# Replacements in an antibody Fv modelled against ISG20L2

The target is ISG20L2 (UniProt Q9H9L3): PRKMVAIDCEMVGTGPKGHVSSLARCSIVNYNGDVLYDEYILPPCHIVDYRTRWSGIRKQHMVNATPFKIARGQILKILTGKIVVGHAIHNDFKALQYFHPKSLTRDTSHIPPLNRKADCPENATMSLKHLTKKLLNRDIQVGKSGHSSVEDAQATMELYKLVEVEWEEHLARNPP

The starting Fv, with heavy (HC) and light (LC) chains each numbered sequentially: VH: QVQLVQSGAEVKKPGASVKVSCKASGYTFTDYYMHWVRQAPGQGLEWVGWIDPDSGGTFYAQKFRGRVTMTRDTSISTAYMELSRLRSDDTAVYYCARGDYSYSYEFDLWGRGTLVTVSS VL: QAVLTQPPSVSGAPGQRVTISCTGSSSNIGAGYDVHWYQQLPGTAPKLLIYDNSNRPSGVPDRFSGSKSGTSASLAITGLQAEDEADYYCQSYDSSLEAWVFGGGTQLTVL

In silico complex, binder last:
């Protein structure tokens, strides 16, 4: 079967004043939305700012979290050779310290046909929350407890499916 | 005009450190990775590492880990590369180069290079 | 010991066509990473010539073209001119080294 997954990551603040974004959770789902990976990840540096309002990460999540180096190896094994879908996905790859091949990367924040379906300007960068509400009639990232990376990855895959045939044909004719 | 302006040539003895600067102008400094690439005399290009000027995050090629430090000052749009415990085989022209980290891996803008000579 | 292999030199007469090969492996070009090409004139910094295998930046003449197949890439220069005399480098990303990798460079001589 075609190898396509969606990924979403949550980051915490490390480094001076908590300004460096370090990976603290990663969720990967398959084409059908089944969870292939969902782990809390312990950054290699001291956590200065959990960013809980957005990340959903709390101190207790780090107690038994998988060390970054181990988690990265597990995640990269899942991603290798697959089309990887994400929203503003360069931030996820940056946090993983990894560059996935451009020809195998799909970013729902940069797909003009998807924006068009949402009655948004074709070249605007729209939030995942906004697109999900407009196109799937679903509210995600509700409340102040932080985002769910599983929920976000699943939404991202569903959004991509809305434009998958058109966009894959476009990319075949216009290789990235 | 969009450009990267690098600091001048340096002559160092083995064991010393060198810090090369790269000032960006004509574009938003924090929107692109800054890469460092070196070229020993008569040799090819060798990637050293990158810094994300927005976060200050860095990633170094394995060969340079433990000897290189990349930093930046966003208030003056300047990236820095410091290489310590210099050896004669570190003699090279050191380039800064801009890379788009969105979906492109190419280096579309280069500084003119800074010659670092390490001689005993 | 460049990760990507290029011929050390190529030559051609004005008006002719030359090609420069760039051979990688399954961890770089073969993994799907794109190939970029740089031209380096004597005494100057490299300049982006071809990106994403075959695209030309603004200002690069259409007599420069690139292609990729399998684990290899090729740069073609047609209508060869004296100012094309330079060193040419291919570049890609290698996932096992976690690094941007360059070819060893090819010196083009225009006869």
């Amino acid at each position: 079967p075609r190898k396509m997954v969606a990924i979403d990551c949550e980051m915490v603040g490390t480094g001076p004043k908590g300004h460096v974004s370090s990976l603290a959770r990663c969720s990967i789902v398959n084409y059908n939305g089944d969870v292939l990976y969902d782990e809390y990840i312990l950054p290699p540096c001291h956590i200065v700012d959990y960013r809980t309002r957005w990340s959903g990460i709390r101190k207790q999540h780090m107690v038994n979290a998988t060390p970054f180096k181990i988690a990265r190896g597990q995640i990269l094994k899942i991603l290798t050779g697959k089309i990887v879908v994400g929203h503003a996905i360069h931030n996820d790859f940056k946090a993983l310290q990894y560059f996935h091949p451009k020809s195998l990367t799909r970013d729902t924040s940069h797909i003009p046909p998807l924006n068009r379906k949402a009655d948004c300007p074709e070249n605007a960068t729209m939030s995942l929350k906004h697109l999900t509400k407009k196109l799937l009639n679903r509210d995600i990232q509700v409340g102040k407890s932080g985002h769910s990376s599983v929920e976000d990855a699943q939404a991202t895959m569903e959004l991509y499916k809305l434009v998958e045939v058109e966009w894959e044909e476009h990319l075949a004719r216009n290789p990235p | 005009q969009v450009q990267l302006v690098q600091s001048g040539a340096e002559v160092k003895k083995p064991g010393a450190s060198v810090k090369v600067s790269c000032k960006a102008s004509g574009y938003t400094f924090t929107d692109y990775y800054m890469h460092w690439v070196r070229q020993a005399p008569g040799q090819g290009l060798e990637w050293v590492g990158w810094i994300d000027p927005d976060s200050g995050g860095t990633f170094y090629a394995q060969k340079f880990r433990g000897r290189v430090t990349m930093t930046r000052d966003t208030s003056i749009s300047t990236a820095y590369m410091e290489l310590s415990r210099l050896r004669s085989d570190d003699t090279a022209v050191y380039y800064c180069a801009r890379g788009d980290y969105s979906y492109s891996y190419e280096f579309d803008l280069w500084g003119r290079g800074t010659l670092v000579t390490v001689s005993s | 010991q460049a990760v990507l292999t290029q011929p050390p030199s190529v030559s051609g007469a004005p008006g002719q066509r030359v090609t420069i090969s760039c051979t990688g492996s399954s961890s770089n070009i073969g993994a799907g990473y794109d190939v970029h090409w740089y031209q380096q004139l004597p005494g100057t910094a490299p300049k982006l010539l071809i990106y994403d295998n075959s695209n030309r930046p603004s200002g690069v003449p259409d007599r420069f073209s690139g292609s990729k197949s399998g684990t290899s890439a090729s740069l073609a220069i047609t209508g060869l001119q004296a100012e094309d005399e330079a060193d040419y480098y291919c570049q890609s990303y290698d996932s096992s080294l976690e690094a941007w990798v360059f070819g060893g460079g090819t010196q083009l001589t225009v006869l």

All structures and binding effects here are model predictions, and experiments might show something different.

## HC R65E, D100G and S104G

The first candidate combines HC R65E in the framework with HC D100G and S104G in CDR-H3, and predicted binding stays just as poor. Neither the starting Fv nor this variant is placed reliably on the target, so there are no contacts to compare. The starting design remains the template, the best design so far and the basis for the next candidate.

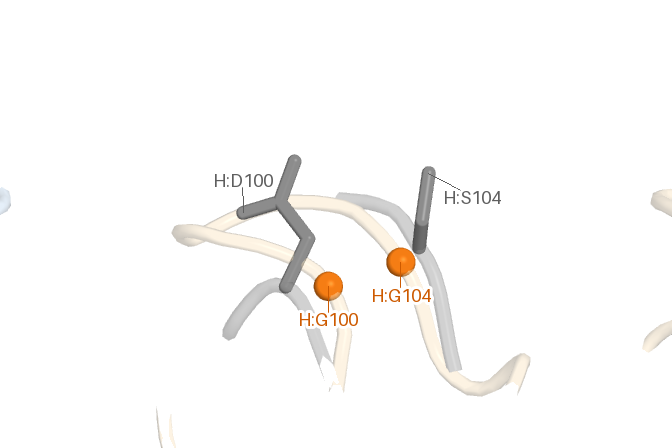
HC S104G and D100G, with the old binder laid onto the new pose, old side chains gray, new ones orange, and no target residue (otherwise blue) near enough to draw. In every panel, a dashed line is a polar contact in that particular model; the text goes by what most predictions agree on, which may be fewer bonds.

## HC T28S and R65E

Pairing HC T28S in CDR-H1 with HC R65E gives an equally poor predicted binder. Removing a methyl group and reversing a framework charge leave the docking uncertain, and neither replacement is kept.

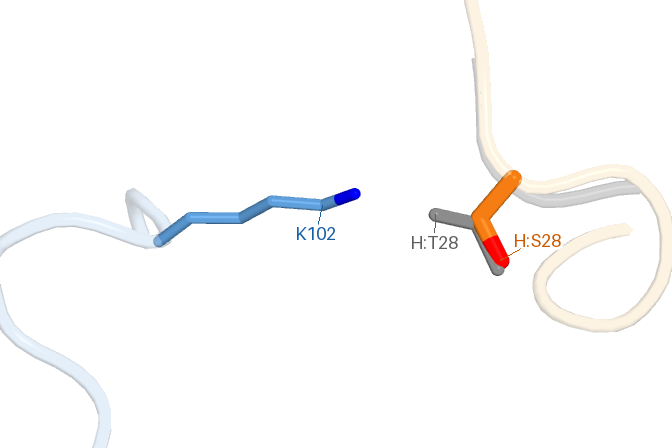
HC T28S with target Lys102, the old binder superimposed on the new pose.

## HC S55N and Y101L

With HC S55N in CDR-H2 and HC Y101L in CDR-H3, predicted binding is again no better. An amide replaces a hydroxyl and an aliphatic side chain replaces a ring, but no dependable binding mode emerges. The template stands.

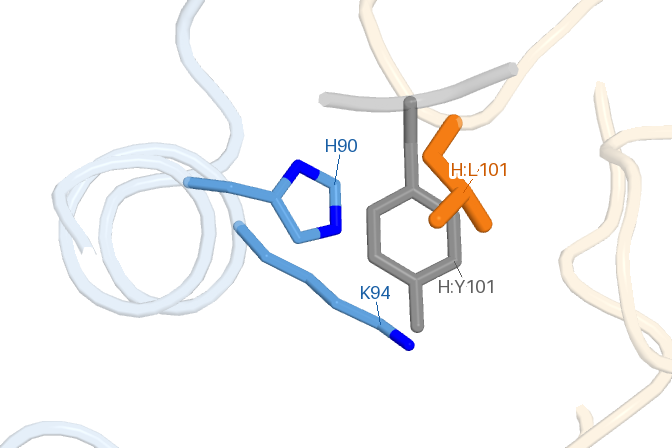
HC Y101L with target His90 and Lys94.

## HC S104G and LC S95I

HC S104G together with LC S95I in CDR-L3 makes the modelled interaction far stronger. The Fv now has a defined position, with LC Ile95 resting against target Thr80, while HC Gly104 makes no lasting target contact.

Isoleucine offers a nonpolar surface that may suit threonine's methyl group, and glycine may let CDR-H3 adopt a more favorable shape. Glycine did not rescue the first candidate, but it had different partners there, so the credit cannot be divided. Both replacements enter the template.

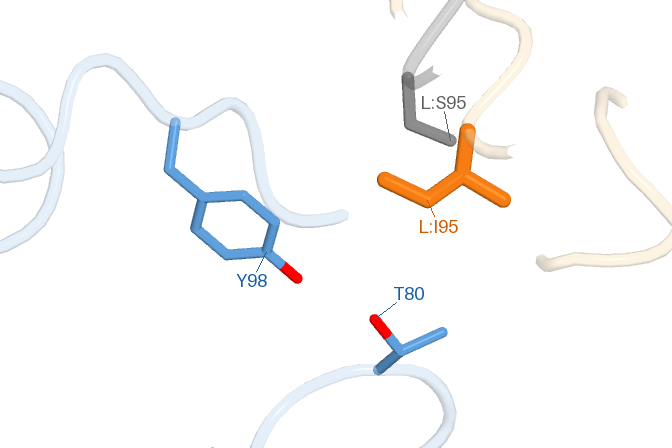
LC S95I with target Thr80 and Tyr98.

## HC R65Q and LC I95Y

The candidate carrying HC R65Q and LC I95Y is predicted to bind more weakly. HC position 65 has no consistent target contact with either side chain, and LC Tyr95 lies against target Thr80 as isoleucine does. These contacts do not explain the loss, and the pair is dropped.

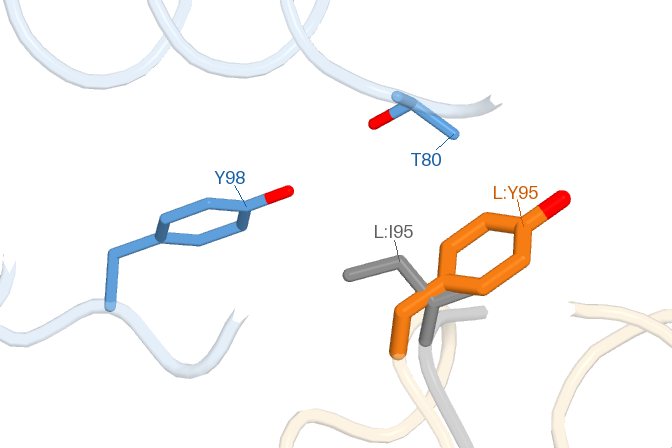
LC I95Y with target Thr80 and Tyr98.

## HC G57T, HC R65E and LC I95F

Combining HC G57T, HC R65E and LC I95F leaves predicted binding about the same. In CDR-H2, HC Thr57 presses against target Gln97, which glycine only grazes. LC Phe95 keeps the contact with target Thr80, and HC Glu65 does not engage the target.

Elsewhere, target Lys94 gains packing from HC Tyr33 but loses its salt bridge to HC Asp54. The gains and the loss may offset each other, and the template is unchanged.

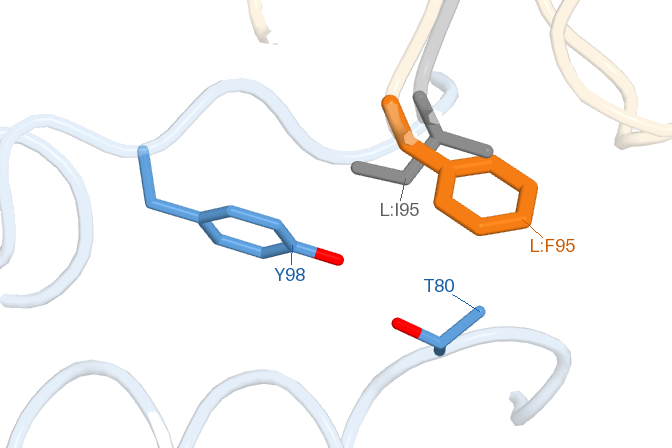
LC I95F with target Thr80 and Tyr98.

## LC N55K

LC N55K in CDR-L2 has little effect on predicted binding. The asparagine has no stable target partner, whereas the lysine brings a positive charge close to target Lys102. Any repulsion may be mild, or balanced by a new contact between HC Ser55 and target Val20. The replacement is not kept.

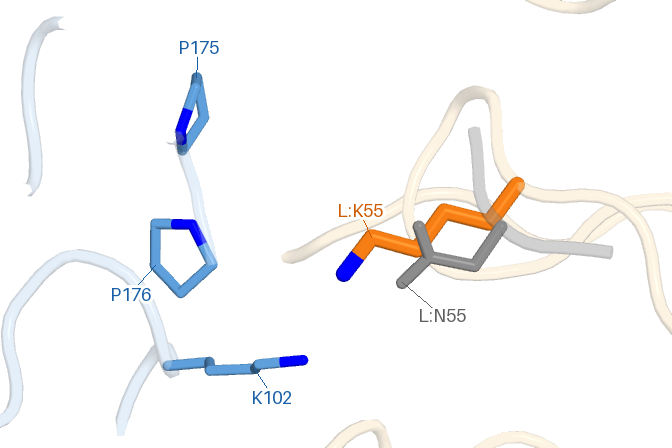
LC N55K with target Lys102, Pro175 and Pro176.

## HC R65E, HC S102T and LC I95Y

With HC R65E, HC S102T and LC I95Y, the modelled interaction roughly matches the template's. HC Thr102 in CDR-H3 meets target His90 as serine does, LC Tyr95 stays against target Thr80, and HC position 65 remains uninvolved. The similar contacts fit the similar outcome, and nothing is carried forward.

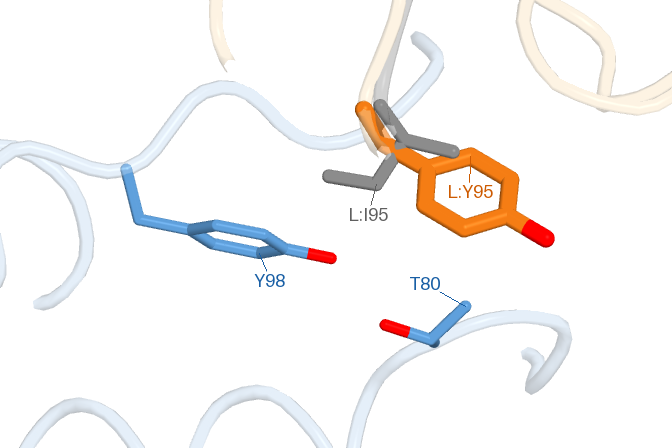
LC I95Y in this combination, with target Thr80 and Tyr98.

## LC I95Y

On its own, LC I95Y yields a far poorer predicted binder. The Fv shifts, and LC position 95 loses its hold on target Thr80. Tyrosine may be harder to seat here than compact, branched isoleucine. Bulk alone is an incomplete explanation, however, since both tyrosine and phenylalanine are tolerated in some combinations. The template retains LC Ile95.

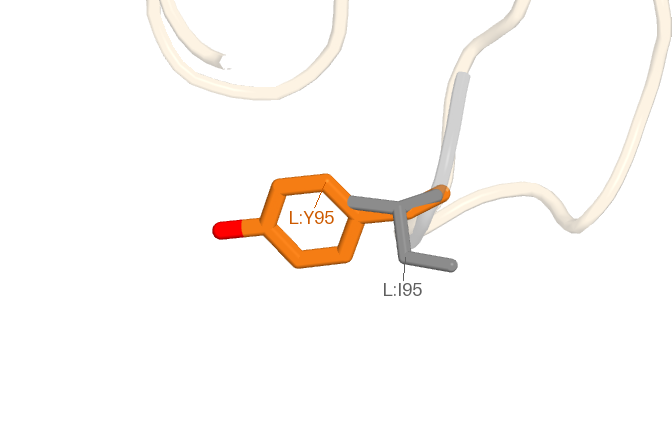
LC I95Y, with the old binder laid onto the new pose and no target residue close enough to draw.

## LC D34E

LC D34E in CDR-L1 is predicted to bind slightly more tightly. Aspartate only brushes target Lys102, while glutamate packs against target Pro101 and Lys102 and hydrogen-bonds to the backbone of Lys102 and Ser103. The charge is the same, so the likely benefit is reach: an extra methylene lets the carboxylate meet the backbone of this target loop. This candidate becomes the template.

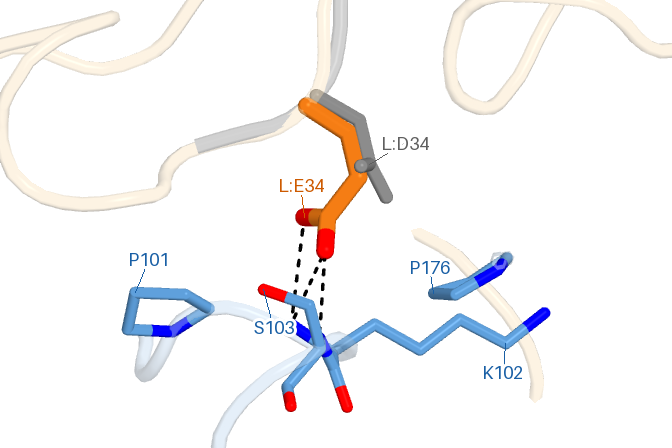
LC D34E with target Pro101, Lys102, Ser103 and Pro176.

## HC D31N and LC H36Y

Predicted binding is essentially unchanged by HC D31N in CDR-H1 and LC H36Y in CDR-L1. Neither position holds a target contact before or after.

Elsewhere, HC Tyr103 gains packing and a hydrogen bond with target Asp107, and LC Asp52 meets target Pro176. Hydrogen bonds disappear between the LC Gly32 backbone and target Ser103, and between LC Asn53 and the target Pro176 backbone. The exchange appears even, and the template stays.

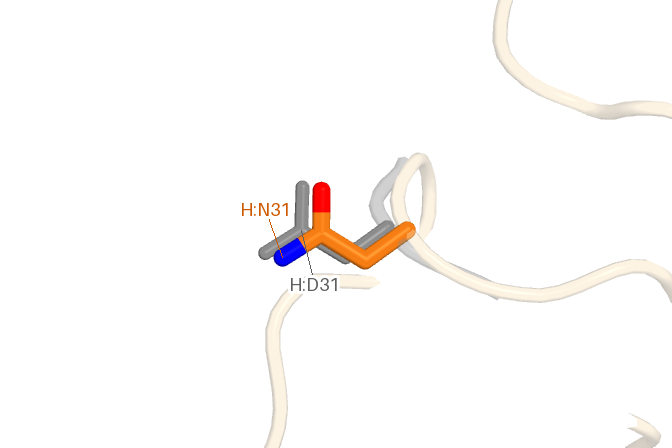
HC D31N, with no target residue near enough to show.

## HC Y33V and Y101L

HC Y33V in CDR-H1 and HC Y101L together weaken the modelled interaction. In the template, HC Tyr33 lies against target Phe99 and HC Tyr101 against target Lys94. Valine only skims Lys94, and leucine finds no regular partner.

The Fv moves, losing the HC Asp54 salt bridge to target Lys94 and the hydrogen bonds from LC Gly32 and Asn53. New contacts, from HC Asp52 to target Lys94 and from HC Thr58 and Phe59 to target Gln97, do not make up the difference. The broad rings probably help seat the Fv, although their separate roles are unresolved. Both tyrosines stay.

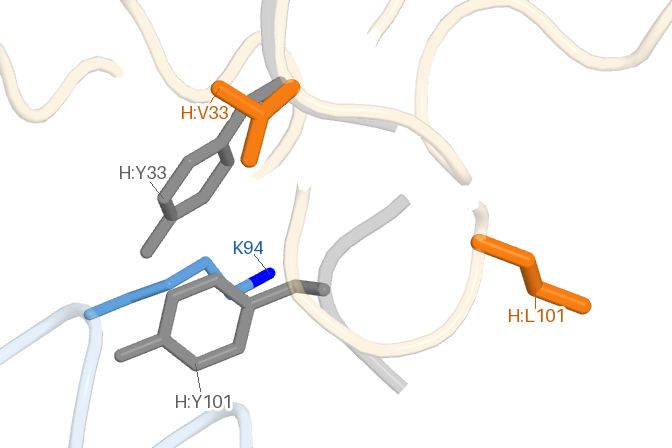
HC Y101L and Y33V with target Lys94, the old binder overlaid on the new pose.

## LC G32A

LC G32A in CDR-L1 gives a slightly better predicted binder. Glycine offers a backbone hydrogen bond to target Ser103, whereas alanine nestles against target Pro101 and Leu104. Covering these nonpolar side chains with a methyl group plausibly outweighs losing both that bond and the one from LC Asn53 to the target Pro176 backbone. The replacement joins the template.

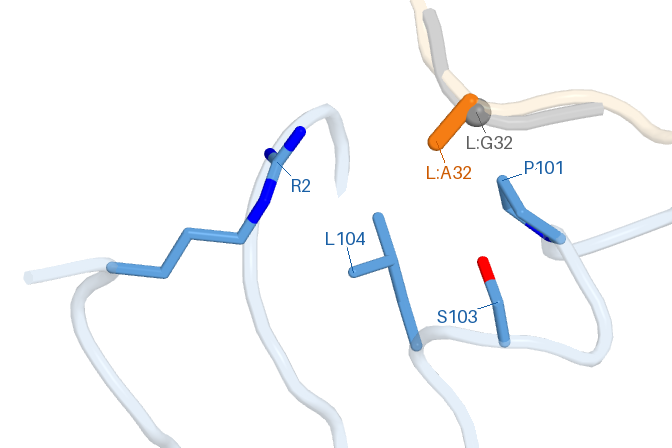
LC G32A with target Arg2, Pro101, Ser103 and Leu104.

## LC Y33F and W100V

Predicted binding is weaker with LC Y33F in CDR-L1 and LC W100V in CDR-L3. LC Tyr33 hydrogen-bonds to the target Phe99 backbone and lies along Phe99, His100 and Pro101. Phenylalanine lacks the hydroxyl and touches target Tyr98 and Pro101, while valine loses the tryptophan's contact with target Phe99.

HC Tyr103 gains packing with target His90 and Phe99, and HC Tyr105 bonds to the Phe99 backbone. However, HC Trp50 leaves target Phe99, and HC Asp54 and Tyr101 release target Lys94. Disruption of the aromatic cluster around Phe99 is a likely cause, though neither replacement is isolated. Both are discarded.

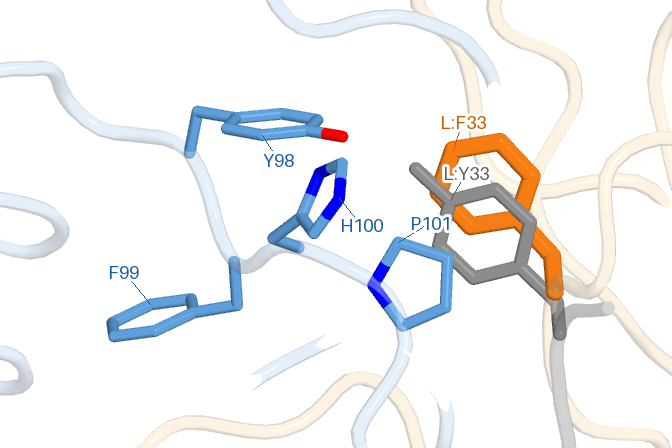
LC Y33F with target Tyr98, Phe99, His100 and Pro101.

## The design with HC S104G and LC G32A, D34E and S95I

The best design overall carries these four replacements and is predicted to bind far more tightly than the start: VH: QVQLVQSGAEVKKPGASVKVSCKASGYTFTDYYMHWVRQAPGQGLEWVGWIDPDSGGTFYAQKFRGRVTMTRDTSISTAYMELSRLRSDDTAVYYCARGDYSYGYEFDLWGRGTLVTVSS VL: QAVLTQPPSVSGAPGQRVTISCTGSSSNIGAAYEVHWYQQLPGTAPKLLIYDNSNRPSGVPDRFSGSKSGTSASLAITGLQAEDEADYYCQSYDISLEAWVFGGGTQLTVL

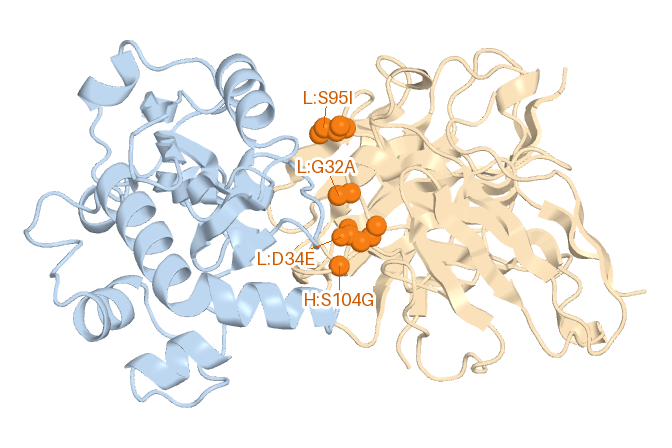
The final complex, with the target pale blue, the binder pale orange, and side chains that differ from the start as orange spheres.

## What this target wants from a binder

The predictions favor aromatic side chains around target Phe99, supplied by HC Tyr33, Trp50 and Tyr105 and LC Tyr33, Tyr93 and Trp100. They also favor acids facing the target's basic residues: HC Asp52 and Asp54 at Lys94, LC Asp52 at Lys102, and LC Glu98 at Arg72. HC Tyr101, Ser102 and Tyr103 extend the interface to target Lys94, His90 and His110, respectively.

Along the target loop from Pro101 to Leu104, modest predicted gains come from a small nonpolar side chain at LC 32 and the longer acid at LC 34. At LC 95, the preference is for isoleucine against target Thr80 and Tyr98, accompanied by glycine at HC 104.

The predictions disfavor tyrosine as a lone replacement at LC 95, and paired changes that trim the aromatic residues around target Phe99 and Lys94. New contacts bring no dependable predicted gain when established ones are lost in exchange.